Editing a minibinder against a SnoaL-like protein

The target is a SnoaL-like protein from Paludibacterium.

Target sequence: MNHANLVTEALQTVLSGATEPGLVERYFAPSYTQLVDGKQLDYTSFVRHLATLHQRVESLDLRIDQLIAQDDKVVSVHYVTVKKSDATQTFYKVIAVFTIQAGRIVRCEELTRLEQGDNVDRDLGSC

Starting binder sequence: QSPLTRIFIPLLQFYFRLDDEYERRIANGDDDDEEENERLASFLSIFYSILIAMFSIIQAIEKNQ

Modelled complex:
């Protein structure tokens, strides 16, 4: 599986509410570390975070804007829309670098920014 | 593979390190150097915009190949 497709499937799986332990292990190595917004998580903390996230939100919608793959790295720009049970919606823009070894993700470094109504490709003055 | 991608990824990772330092400064709270923090935030915002533009250029180049 090429690295861009691996990352696409991994993102779709973890954000779709897949909570099965074997499913996460398919895409993420046990040595996985994550750096997000100044915090480092290990594999166990990452899995716990995913479970908590899906318990607290009604739905997550993923839109992958751009992917660039080179060597053992994949860069992703993607958007996550979080809908809570009280119908509030929050929009996040994520830029991330994934490191892949032996067909599984071993590291992710990312920045997540809160966006509200923002669409970087929307140009209302354009014909 | 584009040579520009080889420069972009380390630069983006460097940006992540700077943003991580900024987040730690803010999270640790009571630094009276608010003006320096505002300057860093402004720089990071500009740097981020440049990186997003570079990413889009790289993507466009790769799609034409």

Every structure here is a computed model, and every binding outcome is a prediction drawn from those models rather than a measurement.

Trial 1. What do Gln13Tyr and Phe16Tyr do in the binder's first helix?

Result: The variant underperforms in silico, and the starting design remains the parent, the best design so far. The edits put a ring at 13 and a hydroxyl on the ring at 16. Neither design can be placed reliably on the target, so contacts cannot explain the loss.

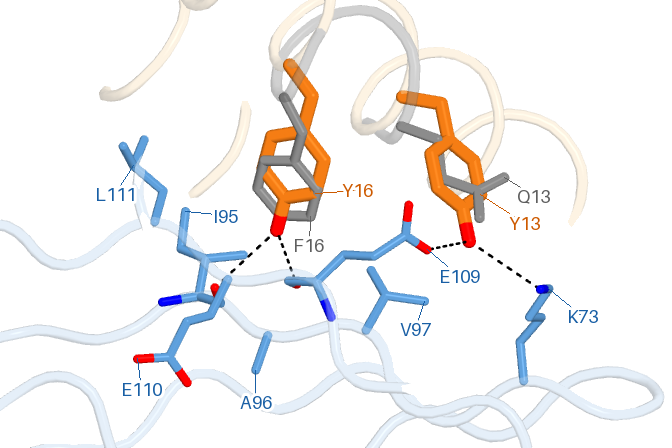
Gln13Tyr and Phe16Tyr near target Ile95, Val97, Glu109 and Leu111, with old side chains in gray, new ones in orange and target residues in blue. Only one of the repeated predictions is pictured each time, with dashes for its possible hydrogen bonds; the text follows the consensus of the predictions, so the two can differ.

Trial 2. How about Gln1Ala at the binder's tip, Phe8Tyr and Leu12Met in the first helix, and Ile52Thr in the second?

Result: This version is less likely to bind, by the model, and is dropped. Two hydrophobic side chains become more polar and a third more flexible, but the placement stays too uncertain to tell which change matters.

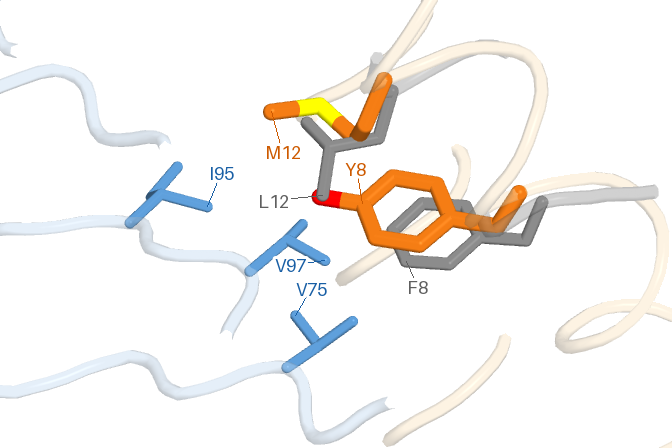
Leu12Met and Phe8Tyr beside target Val75, Ile95 and Val97.

Trial 3. What happens with Arg6Tyr and Asp19Ser?

Result: The pair is predicted to be harmless but no help, so the parent stays. Removing these two charges from the first helix still leaves the binder without a well-defined position.

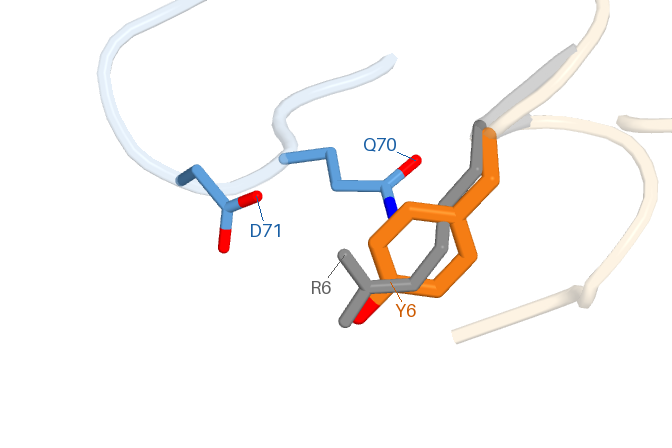
Arg6Tyr near target Gln70 and Asp71.

Trial 4. What comes of Tyr15His and Glu23Arg in the first helix, with Phe55Tyr and Gln59Ile in the second?

Result: The combination is expected to enhance affinity greatly, and it becomes the parent. A well-defined complex appears, with both helices against the target's strands and neighboring loops. Binder Tyr55 rests on target Ile68 and Val77 and hydrogen bonds to the backbone of Gln66, something a phenylalanine side chain cannot do. Ile59 adds a nonpolar surface against target Gln66 and Ile68, and His15 meets target Leu111.

Binder Arg23 lies against target Asp37 and Gly38, where a positive charge plausibly suits better than glutamate, although target Arg122 is also close. No single edit can claim the gain.

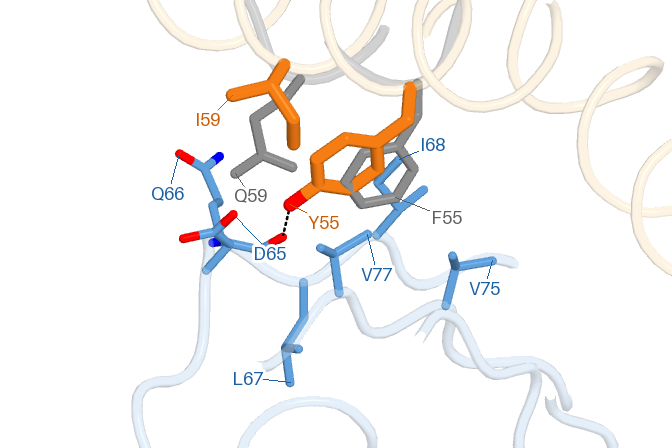
Phe55Tyr and Gln59Ile with target Gln66, Ile68, Val75 and Val77.

Trial 5. How does the binder respond to Phe8Asp, Gln13Asp, Arg23Tyr and Tyr55Thr?

Result: The set is predicted to be very harmful and is discarded. The model can no longer place the binder. In the parent, Phe8 covers target Ile68 and Val75, a greasy spot ill suited to a charge, and Gln13 hydrogen bonds to target Glu109, which could repel aspartate. Threonine is probably too short to do the work of Tyr55.

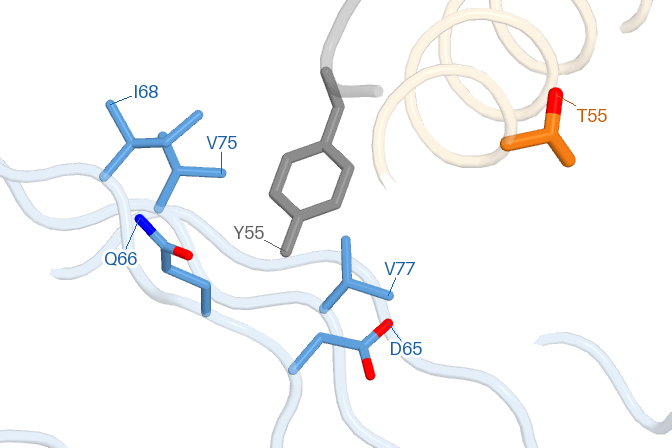
Tyr55Thr overlaid on the parent's pose, near target Gln66, Ile68 and Val77.

Trial 6. What is the effect of Leu12Tyr and Arg23His?

Result: The variant badly underperforms in silico, so the parent stands. Binder Leu12 sits among target Val75, Ile95 and Val97, where a larger ring with a polar tip may fit poorly. Histidine at 23 also gives up most of the positive charge beside target Asp37. No dependable complex remains to separate the two effects.

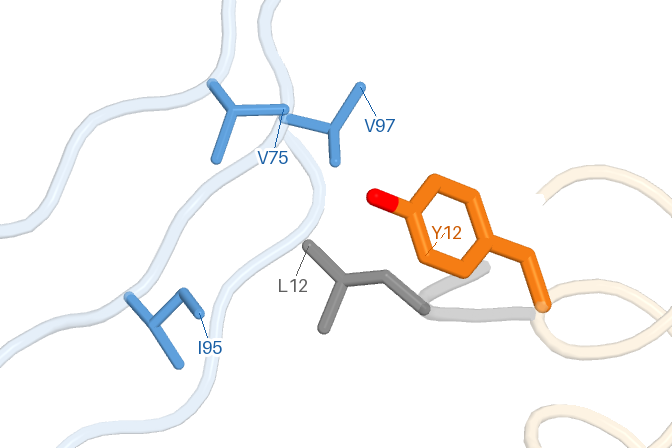
Leu12Tyr overlaid on the parent's pose, among target Val75, Ile95 and Val97.

Trial 7. Where do Arg6His and Ile9Trp take the design?

Result: By the model, it is far less likely to bind, and the edits are set aside. Binder Arg6 only grazes target Gln70, whereas Ile9 nestles against target Lys73 and Val75. Crowding by the much larger tryptophan is a plausible reason that the binder loses its defined position.

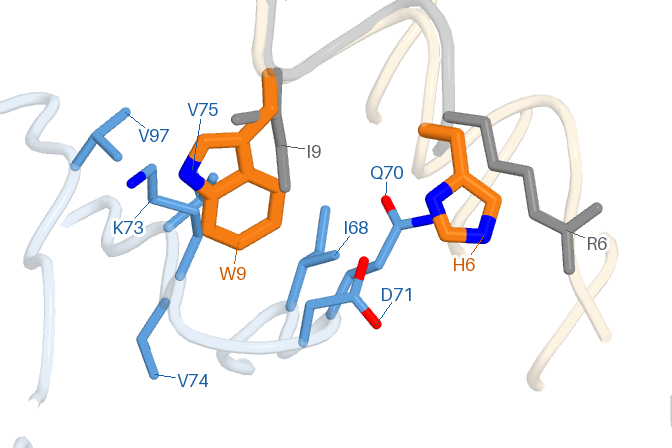
Ile9Trp and Arg6His overlaid on the parent's pose, near target Gln70, Lys73 and Val75.

Trial 8. What about Phe16Tyr, this time with Ile52Phe?

Result: Affinity is expected to drop sharply, and neither edit is kept. Binder Phe16 lies across two target strands, at Ile95 to Val97 and Glu109 to Leu111. So enclosed a site may have no room for a hydroxyl. Ile52 just brushes target Lys93 and Ile95, but extra bulk there could also explain why the placement becomes uncertain.

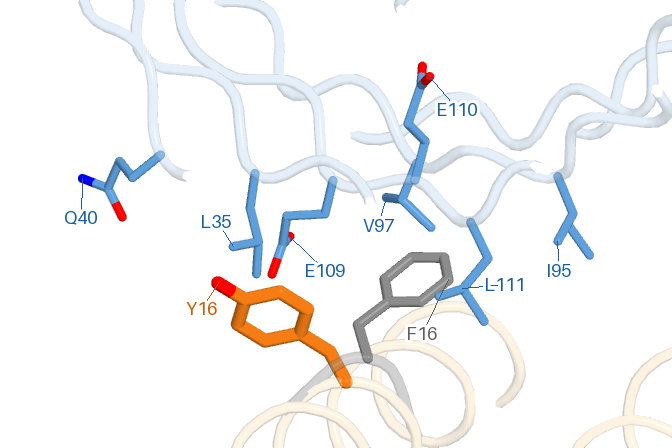
Phe16Tyr overlaid on the parent's pose, with target Ile95, Val97, Glu109 and Leu111.

Trial 9. How do Thr5Val, Phe16Asn, Tyr55Met and Lys63Phe fare together?

Result: They are predicted to do great harm and are not carried forward. The complex loses definition. Small, polar asparagine cannot cover the surface under binder Phe16, and methionine lacks the hydroxyl that links Tyr55 to the target backbone. The other edits look more peripheral: Thr5 rests against target Gln70, and Lys63 skims target Gln66.

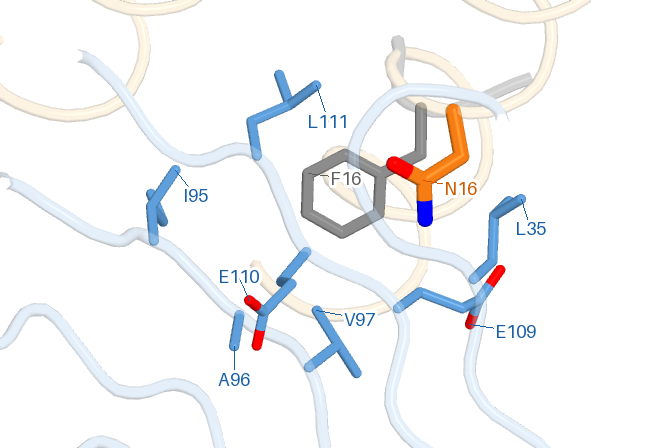
Phe16Asn overlaid on the parent's pose, facing target Ile95, Val97, Glu109 and Leu111.

Trial 10. What follows from Arg6Leu, Asp19Asn, Arg23Glu and Ile58Val?

Result: The design is much less likely to bind, by the model, and the parent is retained. Restoring glutamate at 23 would put a negative charge next to target Asp37. Valine also trims the side chain with which binder Ile58 meets target Ile68, while Asp19Asn alters a neighbor of target Leu111. With no reliable placement, repulsion at 23 remains only a suspect.

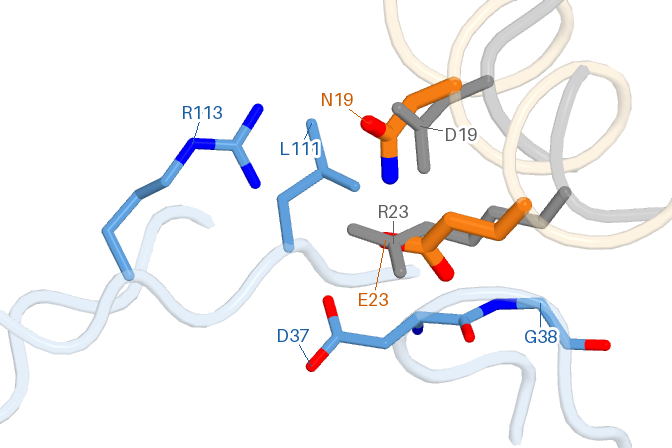
Arg23Glu and Asp19Asn overlaid on the parent's pose, near target Asp37, Gly38 and Leu111.

Trial 11. What do Ile9Arg, Leu12Tyr, Phe16Glu and Arg17Leu do to the first helix?

Result: They are expected to reduce affinity severely and are rejected. Three hydrophobic contact residues turn charged or more polar, and the binder no longer settles on the target. Arginine at 9 would approach target Lys73, and glutamate at 16 would approach target Glu109, both like-charge pairings. Any relief from removing binder Arg17 near target Arg107 is evidently not enough.

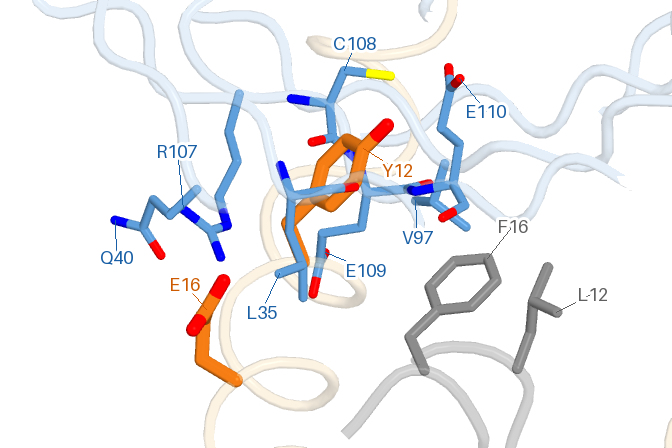
Phe16Glu and Leu12Tyr overlaid on the parent's pose, near target Val97, Arg107 and Glu109.

Trial 12. How does the pair Gln1Ile and Leu12Phe compare?

Result: It underperforms the parent in silico by a wide margin, and is dropped. The model again cannot position the binder. Phenylalanine keeps position 12 nonpolar, so shape may matter as well as greasiness among target Val75, Ile95 and Val97. However, binder Gln1 hydrogen bonds to the backbone of target Ala69, and losing that side chain could contribute.

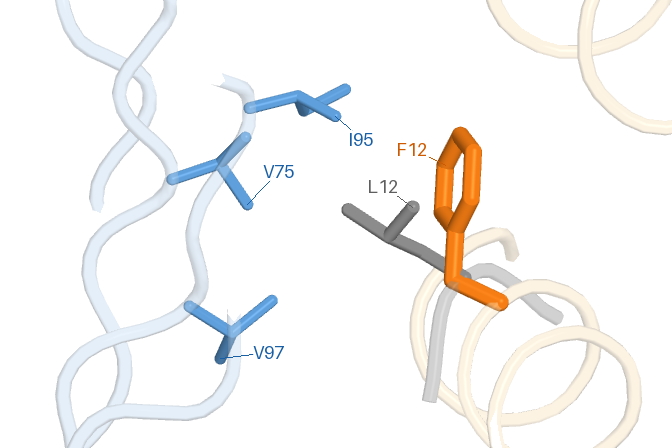
Leu12Phe overlaid on the parent's pose, among target Val75, Ile95 and Val97.

Trial 13. What changes with Arg23Gly and Tyr55His?

Result: The prediction is that they are strongly harmful, so the parent stays. Glycine removes the side chain lying against target Asp37 and Gly38, and it tends to loosen helices. Histidine keeps a ring at 55, but a shorter, more polar one that may not both cover target Val77 and reach the Gln66 backbone. No clear binding arrangement survives.

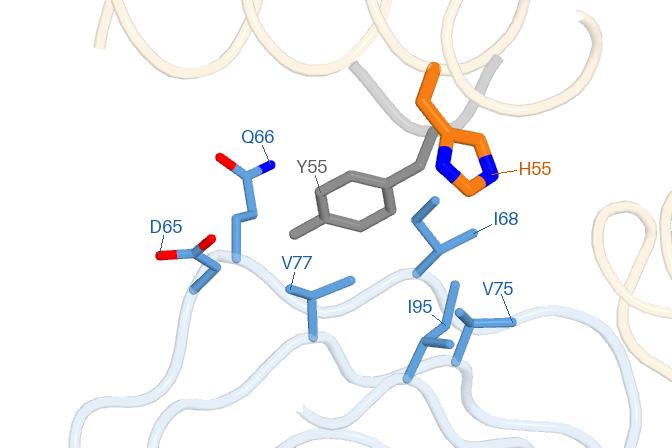
Tyr55His overlaid on the parent's pose, near target Gln66, Ile68 and Val77.

Trial 14. What happens under Ile9Ser, Asp19Tyr, Tyr48Asp and Tyr55Asn?

Result: Binding becomes far less likely, by the model, and the set is discarded. Small polar residues replace three substantial contacts: binder Ile9 on target Val75, Tyr48 on target Leu111 and Arg113, and Tyr55 on target Ile68 and Val77. Lost packing probably accounts for the uncertain placement, and a new ring at 19 does not make up for it.

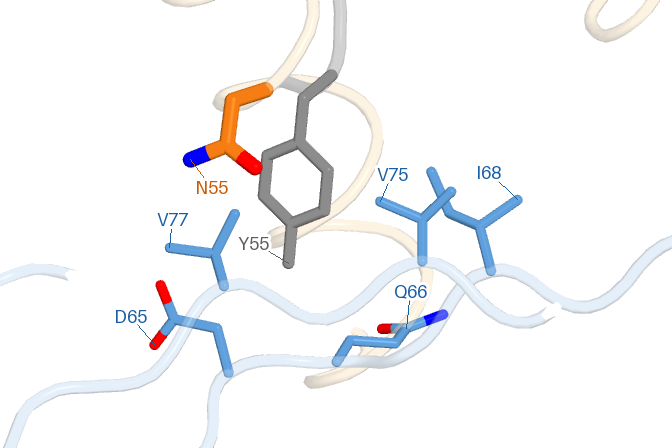
Tyr55Asn overlaid on the parent's pose, near target Gln66, Ile68 and Val77.

Trial 15. What is the outcome of Pro3Ala, Tyr48Glu, Ser49Asp and Ile61Glu?

Result: The variant underperforms in silico and is not kept. It does retain a defined complex, in which binder Glu48 forms a salt bridge with target Arg113 in place of tyrosine's packing against Leu111 and Arg113. An exposed ion pair may be worth less than the ring's contact. Positions 3, 49 and 61 make no consistent target contact before or after, though they could affect the binder's own fold.

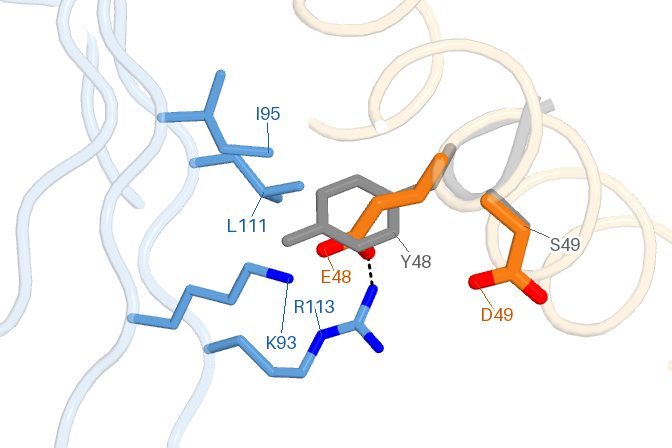
Tyr48Glu and Ser49Asp near target Lys93, Leu111 and Arg113.

Trial 16. How do Thr5Leu and Tyr48Gln affect the design?

Result: A large reduction in affinity is expected, and the parent is unchanged. Glutamine offers target Arg113 neither a ring nor an opposite charge, and leucine adds bulk where binder Thr5 meets target Gln70. Either could be why the placement turns unreliable.

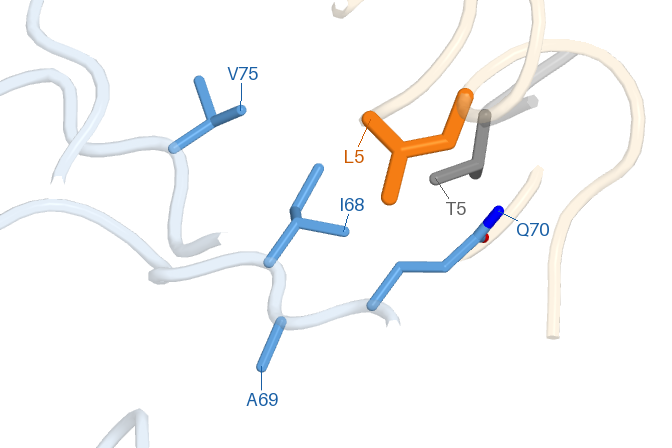
Thr5Leu beside target Ile68, Ala69, Gln70 and Val75.

Trial 17. What about Arg17Lys with Ile58Asp?

Result: The pair is predicted to be highly harmful and is left behind. Lysine preserves the positive charge near target Arg107, while aspartate puts a charge where binder Ile58 leans on the hydrophobic target Ile68. The latter seems the likelier reason the complex loses definition, though the edits are not tested separately.

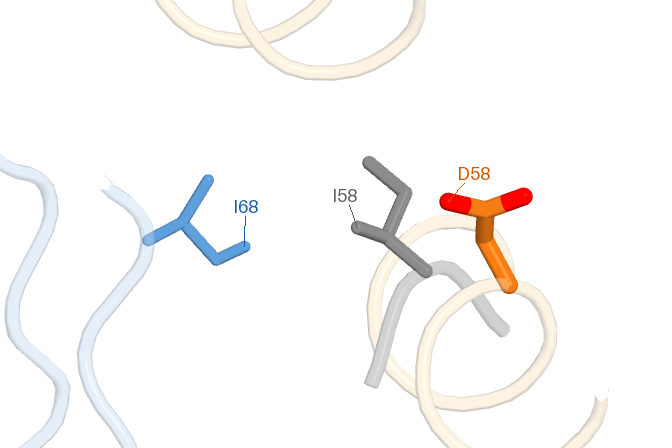
Ile58Asp overlaid on the parent's pose, next to target Ile68.

Trial 18. What do Asp20Ala and Glu62Gln bring?

Result: The variant outperforms the parent in silico by a large margin and replaces it. Binder Asp20 touches target Leu35, and Ala20 keeps that contact while adding Gly38. A small, helix-friendly, nonpolar residue plausibly fits there better than a carboxylate. Nearby, binder Arg23 gains a hydrogen bond to the backbone of target Asp37.

In the second helix, Glu62 grazes target Ile68, and Gln62 lightly touches Gln66 and Leu67 as well. Both edits remove a negative charge, and either or both may supply the gain.

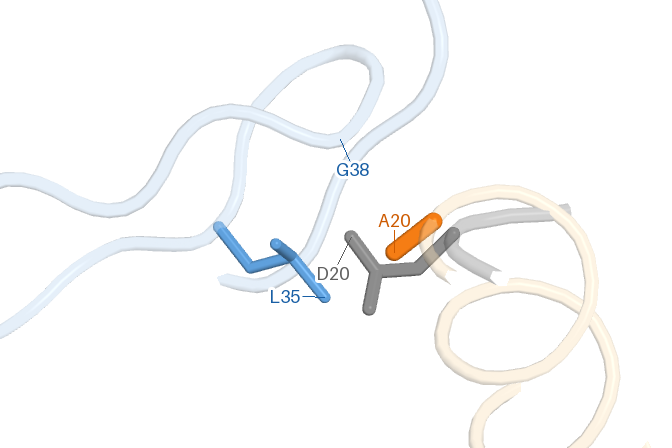
Asp20Ala beside target Leu35 and Gly38.

Trial 19. How does the binder fare with Gln13Glu, Tyr48Glu, Tyr55Gln and Gln62Arg?

Result: It is far less likely to bind, by the model, so the parent stands. Glutamate at 13 would turn a hydrogen bond with target Glu109 into a meeting of like charges. The binder also loses the rings of Tyr48, against target Arg113, and Tyr55, against target Ile68 and Val77. Any of these, or the new charge at 62, might explain why it can no longer be placed.

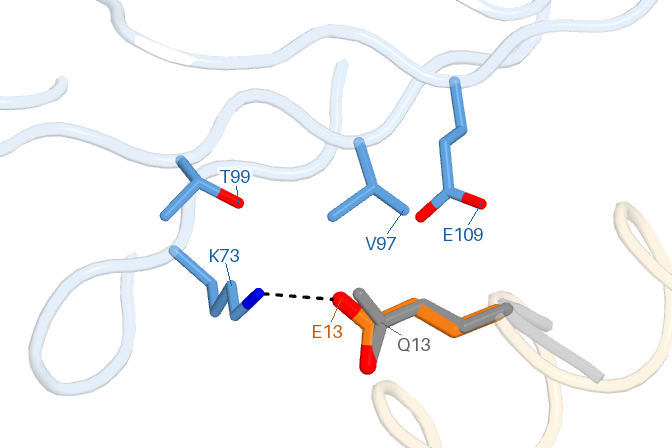
Gln13Glu near target Lys73, Val97, Thr99 and Glu109.

The best design overall comes from trial 18 and carries Tyr15His, Asp20Ala, Glu23Arg, Phe55Tyr, Gln59Ile and Glu62Gln. It far outperforms the starting design in silico, with a confidently modeled interface.

Final binder sequence: QSPLTRIFIPLLQFHFRLDAEYRRRIANGDDDDEEENERLASFLSIFYSILIAMYSIIIAIQKNQ

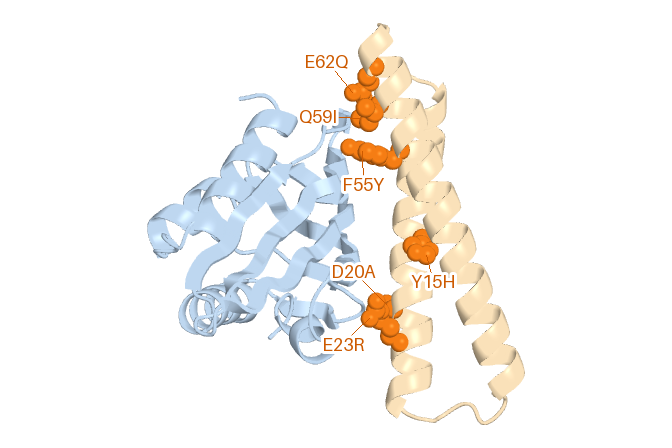
The whole final complex, with the target in pale blue, the binder in pale orange and side chains that differ from the start as orange spheres.

What does this target want from a binder? Every trial changes several residues, so preferences at single positions are inferences. The predictions favor a hydrophobic helix face laid across target Ile68, Val75, Ile95, Val97 and Leu111. Binder Phe8, Ile9, Leu12 and Phe16 provide it, with medium aliphatic side chains at 9 and 12 and plain aromatic rings at 8 and 16.

On the second helix, they favor tyrosine at 55, which combines packing on target Ile68 and Val77 with a hydrogen bond to the Gln66 backbone. Isoleucines at 58 and 59 add cover over target Ile68, and Tyr48 rests against target Arg113.

Around that core, the favored binder has a small Thr5 by target Gln70, a neutral Gln13 to hydrogen bond with target Glu109, a compact Ala20 by target Leu35 and Gly38, and an uncharged Gln62 at the edge. In the final model, binder Arg17 and Arg23 form salt bridges with target Glu109 and Asp37, respectively, despite the nearby target Arg107 and Arg113.

The predictions argue against charges or extra bulk in the hydrophobic core, acidic side chains facing target Asp37 or Glu109, and replacing either contact tyrosine with a smaller residue, even one that gains a salt bridge.